Client: The target is the large ribosomal subunit protein uL18 of Mycoplasmoides genitalium: MTRNDKRRIRHKRIVKKIRLTNLNNRVVLIVIKSLKNISVQAWDFSKNVVLTSSSSLQLKLKNGNKENAKLVGMDIATKLIKLNQKDVVFDTGGSKYHGRIAALAEGARAKGLNF

The starting binder is this nanobody: QVQLVESGGGLVQAGDSLRLSCAASGRTSSIYAMAWFRQAPGKEREFVAAILRYSGYTYYADSVRGRFTISKDNAKNTVNLRMNSLKSEDTAIYYCAAFDPGDPDSREPGQPIVYWGQGTQVTVSS

The two are predicted to dock like this:
């Protein structure tokens, strides 16, 4: 890898971060969880509204495990696609991208969300 | 359960800069985002800027993009708004807001809690 390639890569990372931090009012998916359930809200901060939401409890699932988290992800994506919102920001709330949160993200991507 | 206290407002001239601060206290551990809104006389409250607590991702209204910068200090549970190149149309009461997605065990997951401060006046004279 040349010095020019390293500079180009660093510049690309800076541009990508600026784009992510100053996105064009993209919907933000905010995931919250407990021992019993997992929930997701789709926020539009520019309008101060939650556009739609989903949860393991709302779907009448037994719990918020990984399998059910994937179903929650699929549900929020289906709802957002119907609202013509395909490009979103996925916020883990400081949690690692792992386990139930990753499963929810997999479900959302499987149903067409881009993030 | 969450209290927000704004500070830093005042009277300034067009072209000046001003820095607003908002301190959050109480049960702040579930706050996932903080924001600034403003309301000019005779107008509806409008979004100014927001910042996500953990990622630091920022949002700006088009009218302030490039002039205003939102930042956070998680250790002090504060959010700041640096306002540069102020214009008379920036005159408004500026409100701090904090967003709590609520209980993940709620039957109504689309009903987050939003906390508001009392506001601080910013007046920009020509």
């Amino acid at each position: 890898m040349t010095r020019n390639d390293k500079r180009r890569i660093r510049h690309k990372r800076i541009v990508k971060k600026i784009r992510l931090t100053n996105l064009n009012n993209r919907v933000v998916l905010i995931v919250i969880k407990s021992l019993k359930n997992i929930s997701v809200q789709a926020w539009d901060f520019s309008k101060n509204v939650v556009l739609t939401s989903s949860s393991s409890l709302q779907l009448k699932l037994k719990n918020g495990n990984k399998e059910n988290a994937k179903l929650v992800g699929m549900d929020i994506a289906t709802k957002l696609i119907k609202l013509n919102q395909k490009d979103v920001v996925f916020d883990t709330g400081g949690s690692k991208y792992h386990g139930r949160i990753a499963a929810l993200a997999e479900g959302a991507r499987a149903k067409g969300l881009n993030f | 359960q969450v209290q927000l206290v704004e500070s830093g407002g005042g009277l300034v001239q067009a072209g000046d800069s001003l820095r607003l601060s908002c301190a959050a206290s109480g049960r702040t551990s579930s706050i996932y985002a903080m924001a600034w809104f403003r309301q000019a006389p005779g107008k509806e409250r409008e979004f100014v800027a927001a910042i996500l607590r953990y990622s630091g991702y920022t949002y700006y209204a088009d009218s302030v993009r490039g002039r205003f910068t939102i930042s956070k200090d998680n250790a002090k549970n504060t959010v700041n708004l640096r306002m540069n190149s102020l214009k008379s149309e920036d005159t408004a009461i500026y409100y701090c807001a904090a967003f709590d997605p609520g209980d993940p065990d709620s039957r109504e997951p689309g009903q987050p809690i939003v906390y508001w401060g009392q506001g601080t006046q910013v007046t920009v004279s020509s």

Where does it sit?

Consultant: Across a set of target strands and the neighbouring loops and helices. CDR1 meets the target's Ile30 and Phe45, CDR2 spans Leu20 to Val28 and Val89 to Gly94, and CDR3 reaches Ile32, Gln41 and Trp43. Numbering runs sequentially along each chain, without an antibody scheme. Every structure and binding change here is a computational prediction, not an observation.

Client: What happens to binding when the binder carries tyrosine 32 to arginine, in CDR1?

Consultant: Binding probably deteriorates. Tyr32 rests against the target's Ile30, whereas the arginine finds no lasting partner and the nanobody docks differently. The starting design remains the running best.

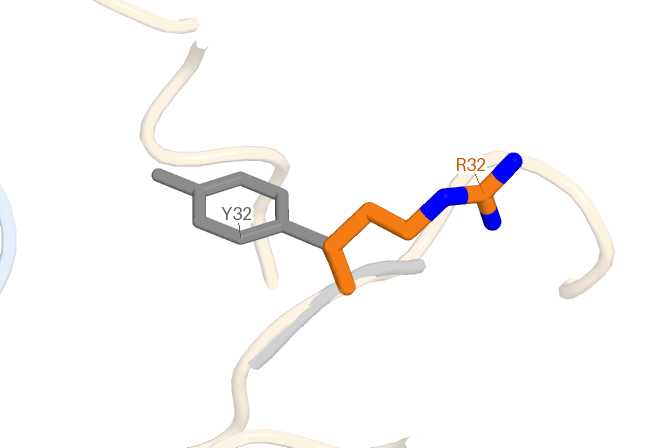
Tyrosine 32 to arginine, with the old binder overlaid on the new pose and no target residue near enough to draw; close-ups show old side chains in gray, new ones in orange and target residues in blue. In every panel, a dashed line is a polar contact in that particular model; the text follows the consensus of the predictions, so the two can differ.

Client: What is your best estimate for leucine 52 to threonine, in CDR2?

Consultant: It strengthens binding, by this estimate. Leu52 lies against the target's Phe45 and Asp91. Threonine keeps the Phe45 contact and hydrogen-bonds to Asp91, so its hydroxyl plausibly suits that acidic neighbour better. The binder's Ala50 also reaches Phe45, and its Tyr57 and Thr58 engage the target's Arg19 and Leu20, respectively. This becomes the running best.

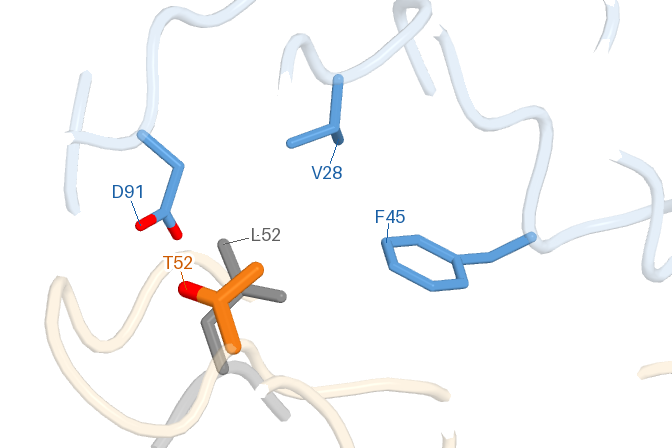
Leucine 52 to threonine, with the target's Val28, Phe45 and Asp91.

Client: Is affinity likely to rise or fall with threonine 52 back to leucine, plus proline 104 to threonine and glutamine 111 to arginine in CDR3?

Consultant: It is likely to fall sharply, and no reliable pose emerges. The mutations remove Thr52's hydrogen bond to the target's Asp91 and the Pro104 ring that sits on the target's Ile32, Lys33 and Ser34. Gln111 has no regular contact to lose. No single mutation can be blamed, and none is kept.

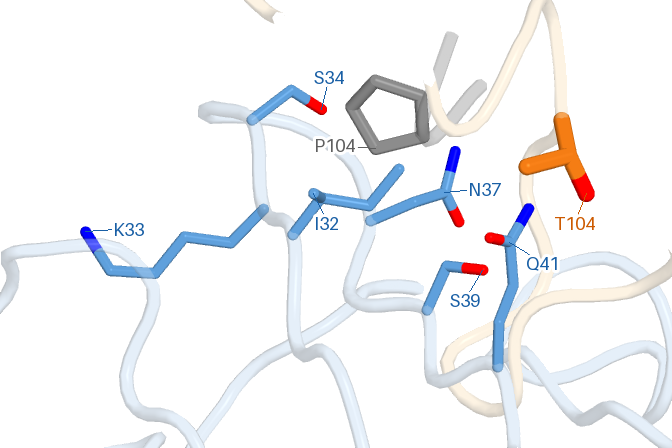
Proline 104 to threonine, overlaid on the earlier pose, near the target's Ile32, Lys33 and Ser34.

Client: With Thr52 in place, should tyrosine 32 to arginine be avoided?

Consultant: As a lone mutation, yes: predicted binding drops steeply. In the running best, Tyr32 covers the target's Ile30, Ile32 and Gly93. Arginine again settles on nothing and the pose changes, suggesting that the ring helps seat this design.

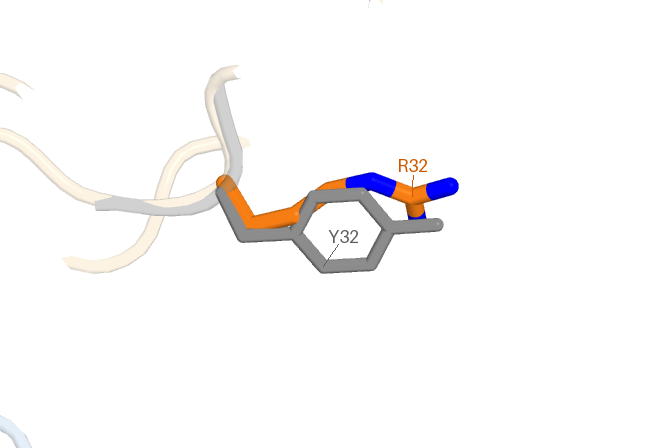
Tyrosine 32 to arginine, with the old binder overlaid on the new pose and no target residue in drawing range.

Client: Would serine 106 to tyrosine, in CDR3, hurt the binder's grip?

Consultant: Yes, it is predicted to weaken it greatly. Ser106 only grazes the target's Leu57, and with tyrosine the complex has no dependable arrangement. So slight a contact does not explain the loss. The running best stands.

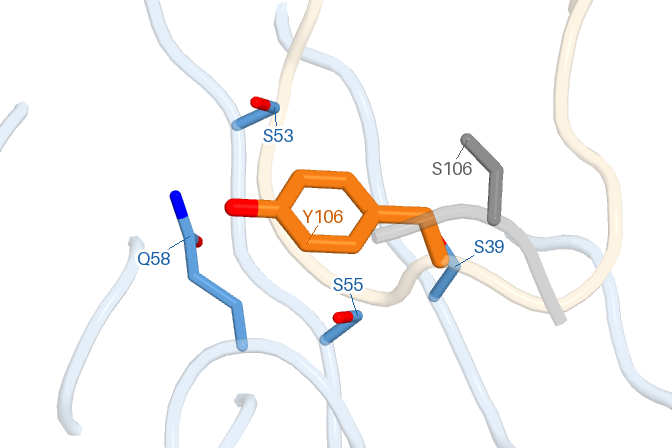
Serine 106 to tyrosine, overlaid on the earlier pose, near the target's Ser39, Ser53, Ser55 and Gln58.

Client: What happens with tyrosine 59 to asparagine, in CDR2?

Consultant: Binding probably improves. Tyr59 hydrogen-bonds to the target's Asn22 and touches Asn25, Val28 and Phase-adjacent Phe45. The smaller asparagine contacts only Asn25, through a hydrogen bond, and CDR2 resettles. It releases the target's Arg19 and Leu20, while the binder's Thr52 meets Val28, its Ser55 bonds to Asp91, and its Tyr57 bonds to the Asn24 backbone. The gain may come from that rearrangement. This is the new running best.

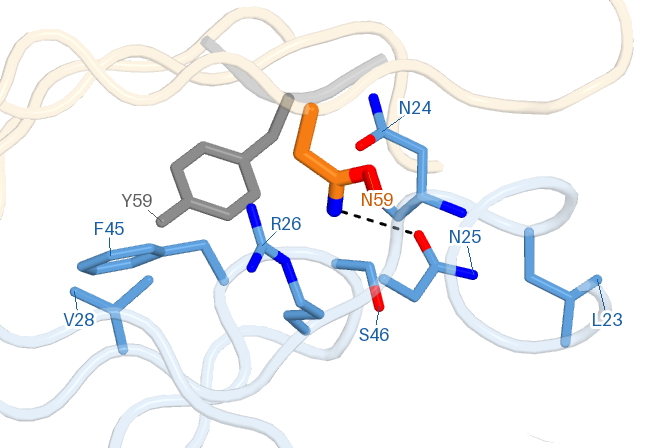
Tyrosine 59 to asparagine, with the target's Asn24, Asn25, Val28 and Phe45.

Client: Could you estimate the effect of tyrosine 32 to arginine, arginine 53 to lysine and serine 106 to tyrosine together?

Consultant: They strengthen binding, by this estimate. Arg32 gives up the tyrosine's contacts with the target's Ile32 and Gly93 but stays on Ile30, forms a salt bridge with Asp91, and hydrogen-bonds to the backbones of Val31 and Asp91. Binder position 53, in CDR2, has no stable contact either way, and Tyr106 just brushes the target's Leu57, as serine does.

The salt bridge is an attractive explanation, but nothing isolates it. Arg32 and Tyr106 each fare badly alone in earlier designs, so context seems to matter, perhaps including the resettled CDR2. All three mutations join the running best.

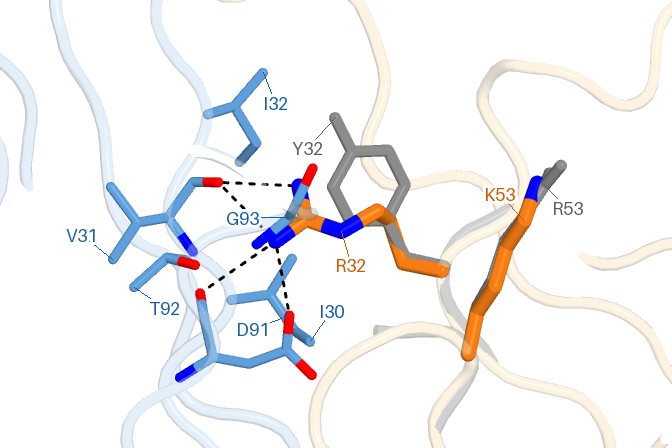
Tyrosine 32 to arginine and arginine 53 to lysine, with the target's Ile30, Val31 and Asp91.

Client: Is a variant with threonine 52 to alanine, serine 55 to aspartate and proline 109 to isoleucine likely to gain or lose affinity?

Consultant: Likely neither; affinity probably holds. In CDR2, Ala52 loses the target's Val28. Asp55 replaces serine's bonds to the target's Asp91 with a nearby like charge, but hydrogen-bonds to the backbone from Thr92 to Gly94. The binder's Tyr57 shifts from Arg26 to Phe45 and Asp91. In CDR3, Ile109 trades proline's contacts with the target's Gln41 and Ser55 for Gln58. Gains and losses may cancel, and the running best is unchanged.

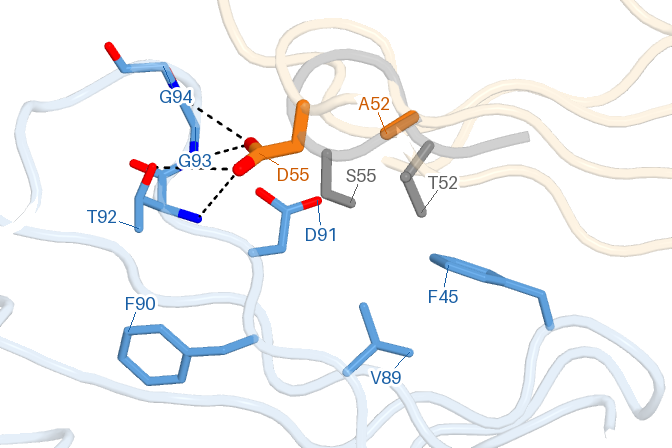
Serine 55 to aspartate and threonine 52 to alanine, with the target's Phe45 and Val89 through Gly94.

Client: Should I avoid combining arginine 32 back to tyrosine, tyrosine 54 to tryptophan and tyrosine 57 to methionine?

Consultant: Yes, computed binding drops heavily. Tyr32 hydrogen-bonds to the target's Asp91 but cannot form the salt bridge. Trp54 keeps the target's Gly93 and loses Gly94. Met57 lacks the hydroxyl to bond with the Asn24 and Arg26 backbones, and slides toward the target's Leu20 and Leu23. The binder's Ser55 also loses its backbone bond to Asp91. The lost polar anchoring may be responsible, though the mutations cannot be separated. All are set aside.

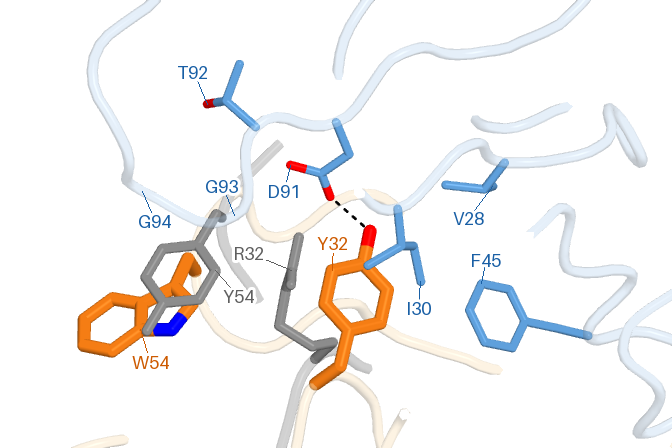
Arginine 32 to tyrosine and tyrosine 54 to tryptophan, with the target's Ile30, Phe45, Asp91, Gly93 and Gly94.

Client: Would proline 104 to serine, on its own, hurt the grip?

Consultant: Yes, binding should weaken severely, with no trustworthy pose. Pro104 nestles against the target's Ile32 and Lys33. Serine offers less nonpolar surface and frees the backbone, so proline may both fill this spot and shape CDR3. That also fits the earlier variant containing Thr104. Proline stays.

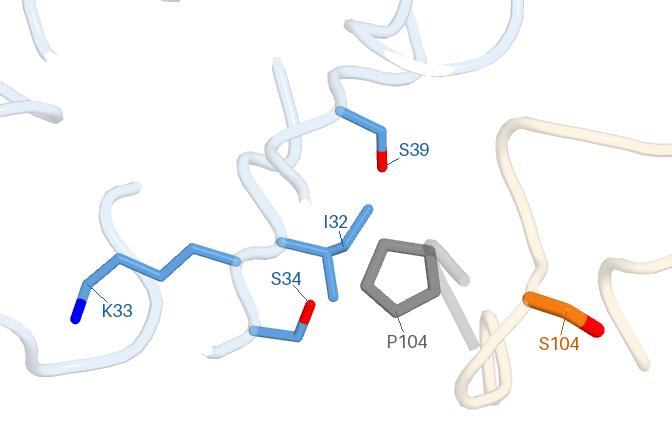
Proline 104 to serine, overlaid on the earlier pose, with the target's Ile32, Lys33, Ser34 and Ser39.

Client: What happens to binding with arginine 107 to histidine, in CDR3?

Consultant: It probably stays level. Either side chain merely skims the target's Leu57. The binder's Phe37 leaves the target's Asn48 and its Pro109 loses a backbone bond to Gln41, apparently at little cost. The running best keeps arginine.

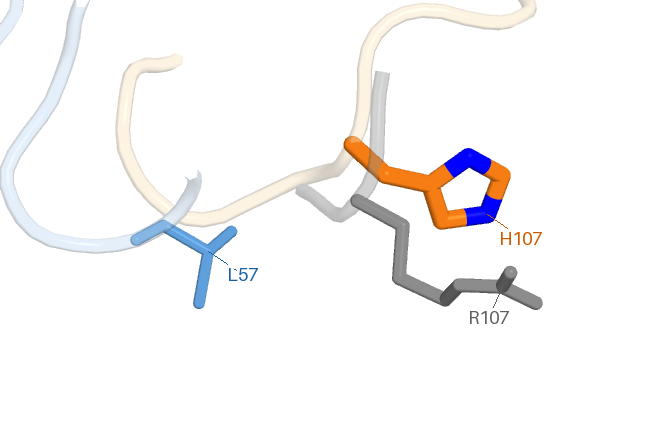
Arginine 107 to histidine, with the old binder overlaid on the new pose, beside the target's Leu57.

Client: What is your estimate for tyrosine 57 to glutamine, aspartate 105 to proline and arginine 107 to tyrosine?

Consultant: They weaken binding greatly, by this estimate, and leave the docking uncertain. Tyr57 lies on the target's Arg26, Val28 and Val89, while Asp105 hydrogen-bonds to the target's Ser34 and Asn37, which a proline side chain cannot do. Arg107 is peripheral. Disturbing CDR2 and CDR3 at once may be too much, and none of these carries forward.

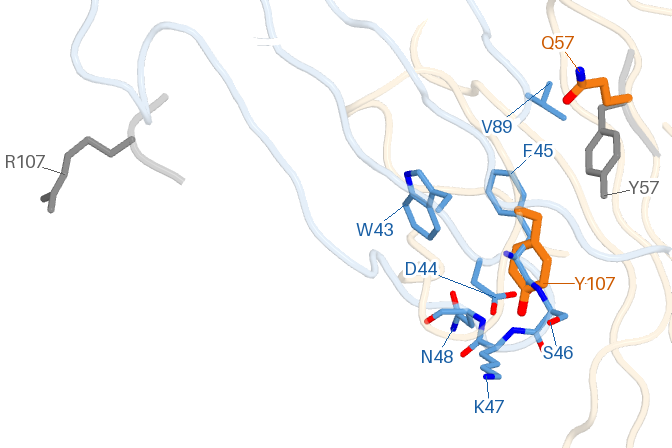
Tyrosine 57 to glutamine and arginine 107 to tyrosine, overlaid on the earlier pose, with the target's Trp43 through Asn48 and Val89.

Client: How would you assess alanine 33 to proline, phenylalanine 99 to methionine and aspartate 105 to isoleucine?

Consultant: That variant is likely to lose a great deal of affinity. In CDR1, Pro33 keeps the target's Phe45 and adds Ile30. In CDR3, however, Met99 holds Trp43 without the Phe45 contact that phenylalanine makes, and nonpolar Ile105 abandons the target's Ser34, Lys36 and Asn37. The binder's Arg32 also loses its salt bridge to Asp91. Any of these could contribute, and the running best stands.

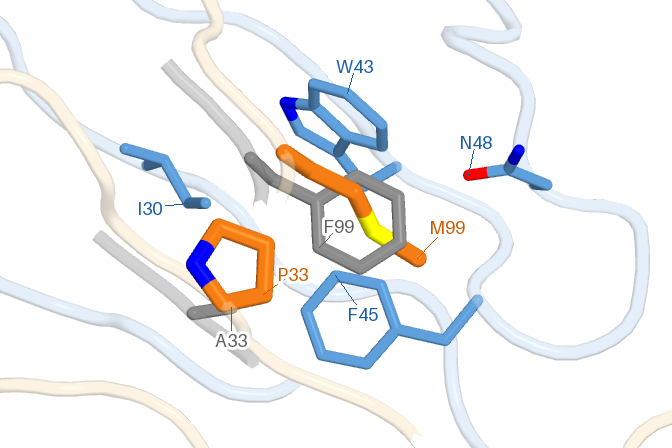
Phenylalanine 99 to methionine and alanine 33 to proline, with the target's Ile30, Trp43, Phe45 and Asn48.

Client: Should phenylalanine 99 to glutamine be avoided?

Consultant: Yes, modelled binding falls a long way. Phe99 sits against the target's Trp43 and Phe45, whereas glutamine ends up at Leu20 and Leu23, and the binder's framework Phe47 also comes off Phe45. This aromatic patch appears to need a ring opposite it, consistent with the methionine variant. Phe99 is retained.

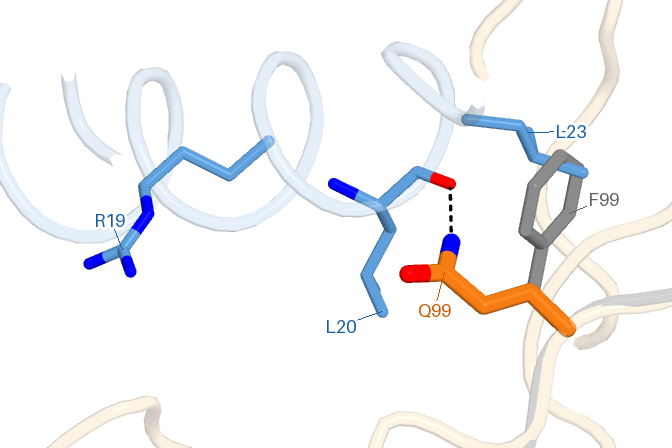
Phenylalanine 99 to glutamine, with the old binder overlaid on the new pose, near the target's Arg19, Leu20 and Leu23.

Client: Would proline 101 to tryptophan, in CDR3, hurt the grip?

Consultant: Yes, a large weakening is expected. Pro101 fits against the target's Ile30 and Ile32, with a backbone hydrogen bond to Gln41. Tryptophan spreads onto Trp43 and Val50 but loses that bond, and the binder's Ala33 and Phe99 both part from Phe45. Its bulk seems to displace its neighbours, so proline remains.

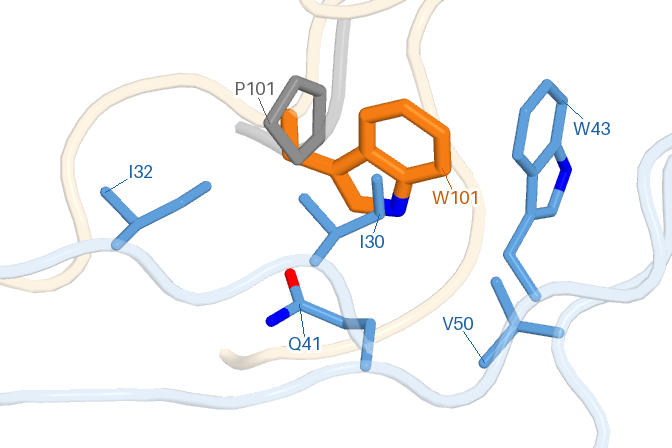
Proline 101 to tryptophan, with the target's Ile30, Ile32, Gln41, Trp43 and Val50.

Client: What happens when the binder carries tyrosine 57 to aspartate?

Consultant: Binding probably deteriorates. Aspartate forms a salt bridge with the target's Arg26 and still touches Val89, but loses Val28 and tyrosine's bonds to the Asn24 and Arg26 backbones. The binder's Asn59 also drops its bond to Asn25. The charge pair apparently cannot replace a ring and hydroxyl, and the mutation is not kept.

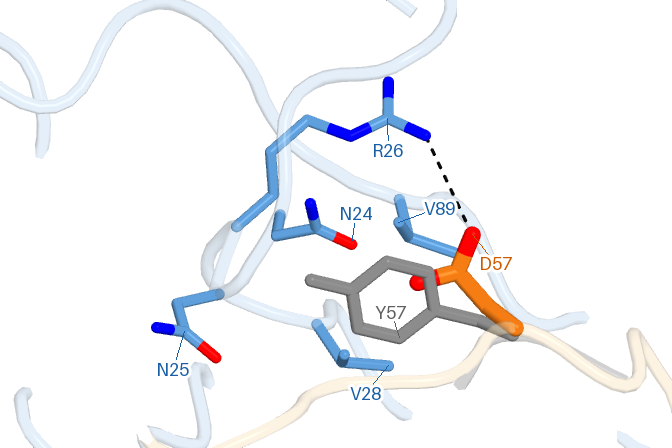
Tyrosine 57 to aspartate, with the target's Asn24, Asn25, Arg26, Val28 and Val89.

Client: Which design is best overall?

Consultant: The one from step seven, carrying Arg32, Thr52, Lys53, Asn59 and Tyr106. It is predicted to bind far better than the start, with a confidently modelled interface: QVQLVESGGGLVQAGDSLRLSCAASGRTSSIRAMAWFRQAPGKEREFVAAITKYSGYTNYADSVRGRFTISKDNAKNTVNLRMNSLKSEDTAIYYCAAFDPGDPDYREPGQPIVYWGQGTQVTVSS

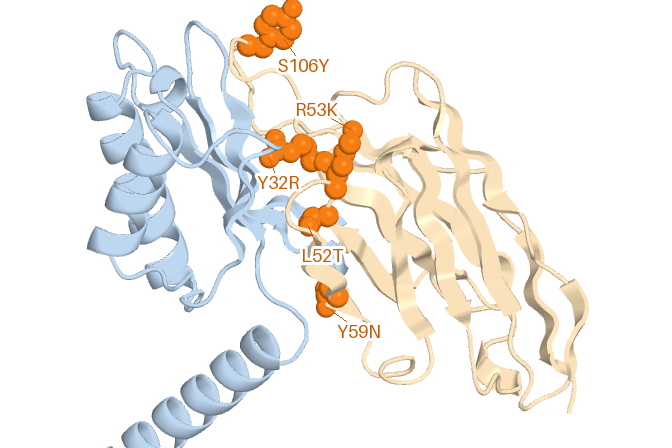
The final complex, with the target in pale blue, the binder in pale orange and side chains that differ from the start as orange spheres.

Client: So what does this target want from a binder?

Consultant: The predictions favor an aromatic residue at binder position 99, against the target's Trp43 and Phe45, and compact prolines at 101 and 104 around the target's Ile32. Near the target's Asp91 they favor hydrogen-bond donors, with Ser55 and Arg32 filling that role in the final design, though the arginine succeeds only alongside other mutations. In CDR2 they favor threonine over leucine at 52, tyrosine at 57 and a small amide at 59 facing the target's Asn25. The binder's Asp105 suits the target's Ser34 and Asn37, although it is never changed alone, while position 107 tolerates histidine.

They argue against a polar replacement at 99, bulk at 101, serine at 104 and trading Tyr57's ring for a charge. Extra contacts or a new salt bridge are no guarantee of better predicted binding when neighbouring residues lose their hold.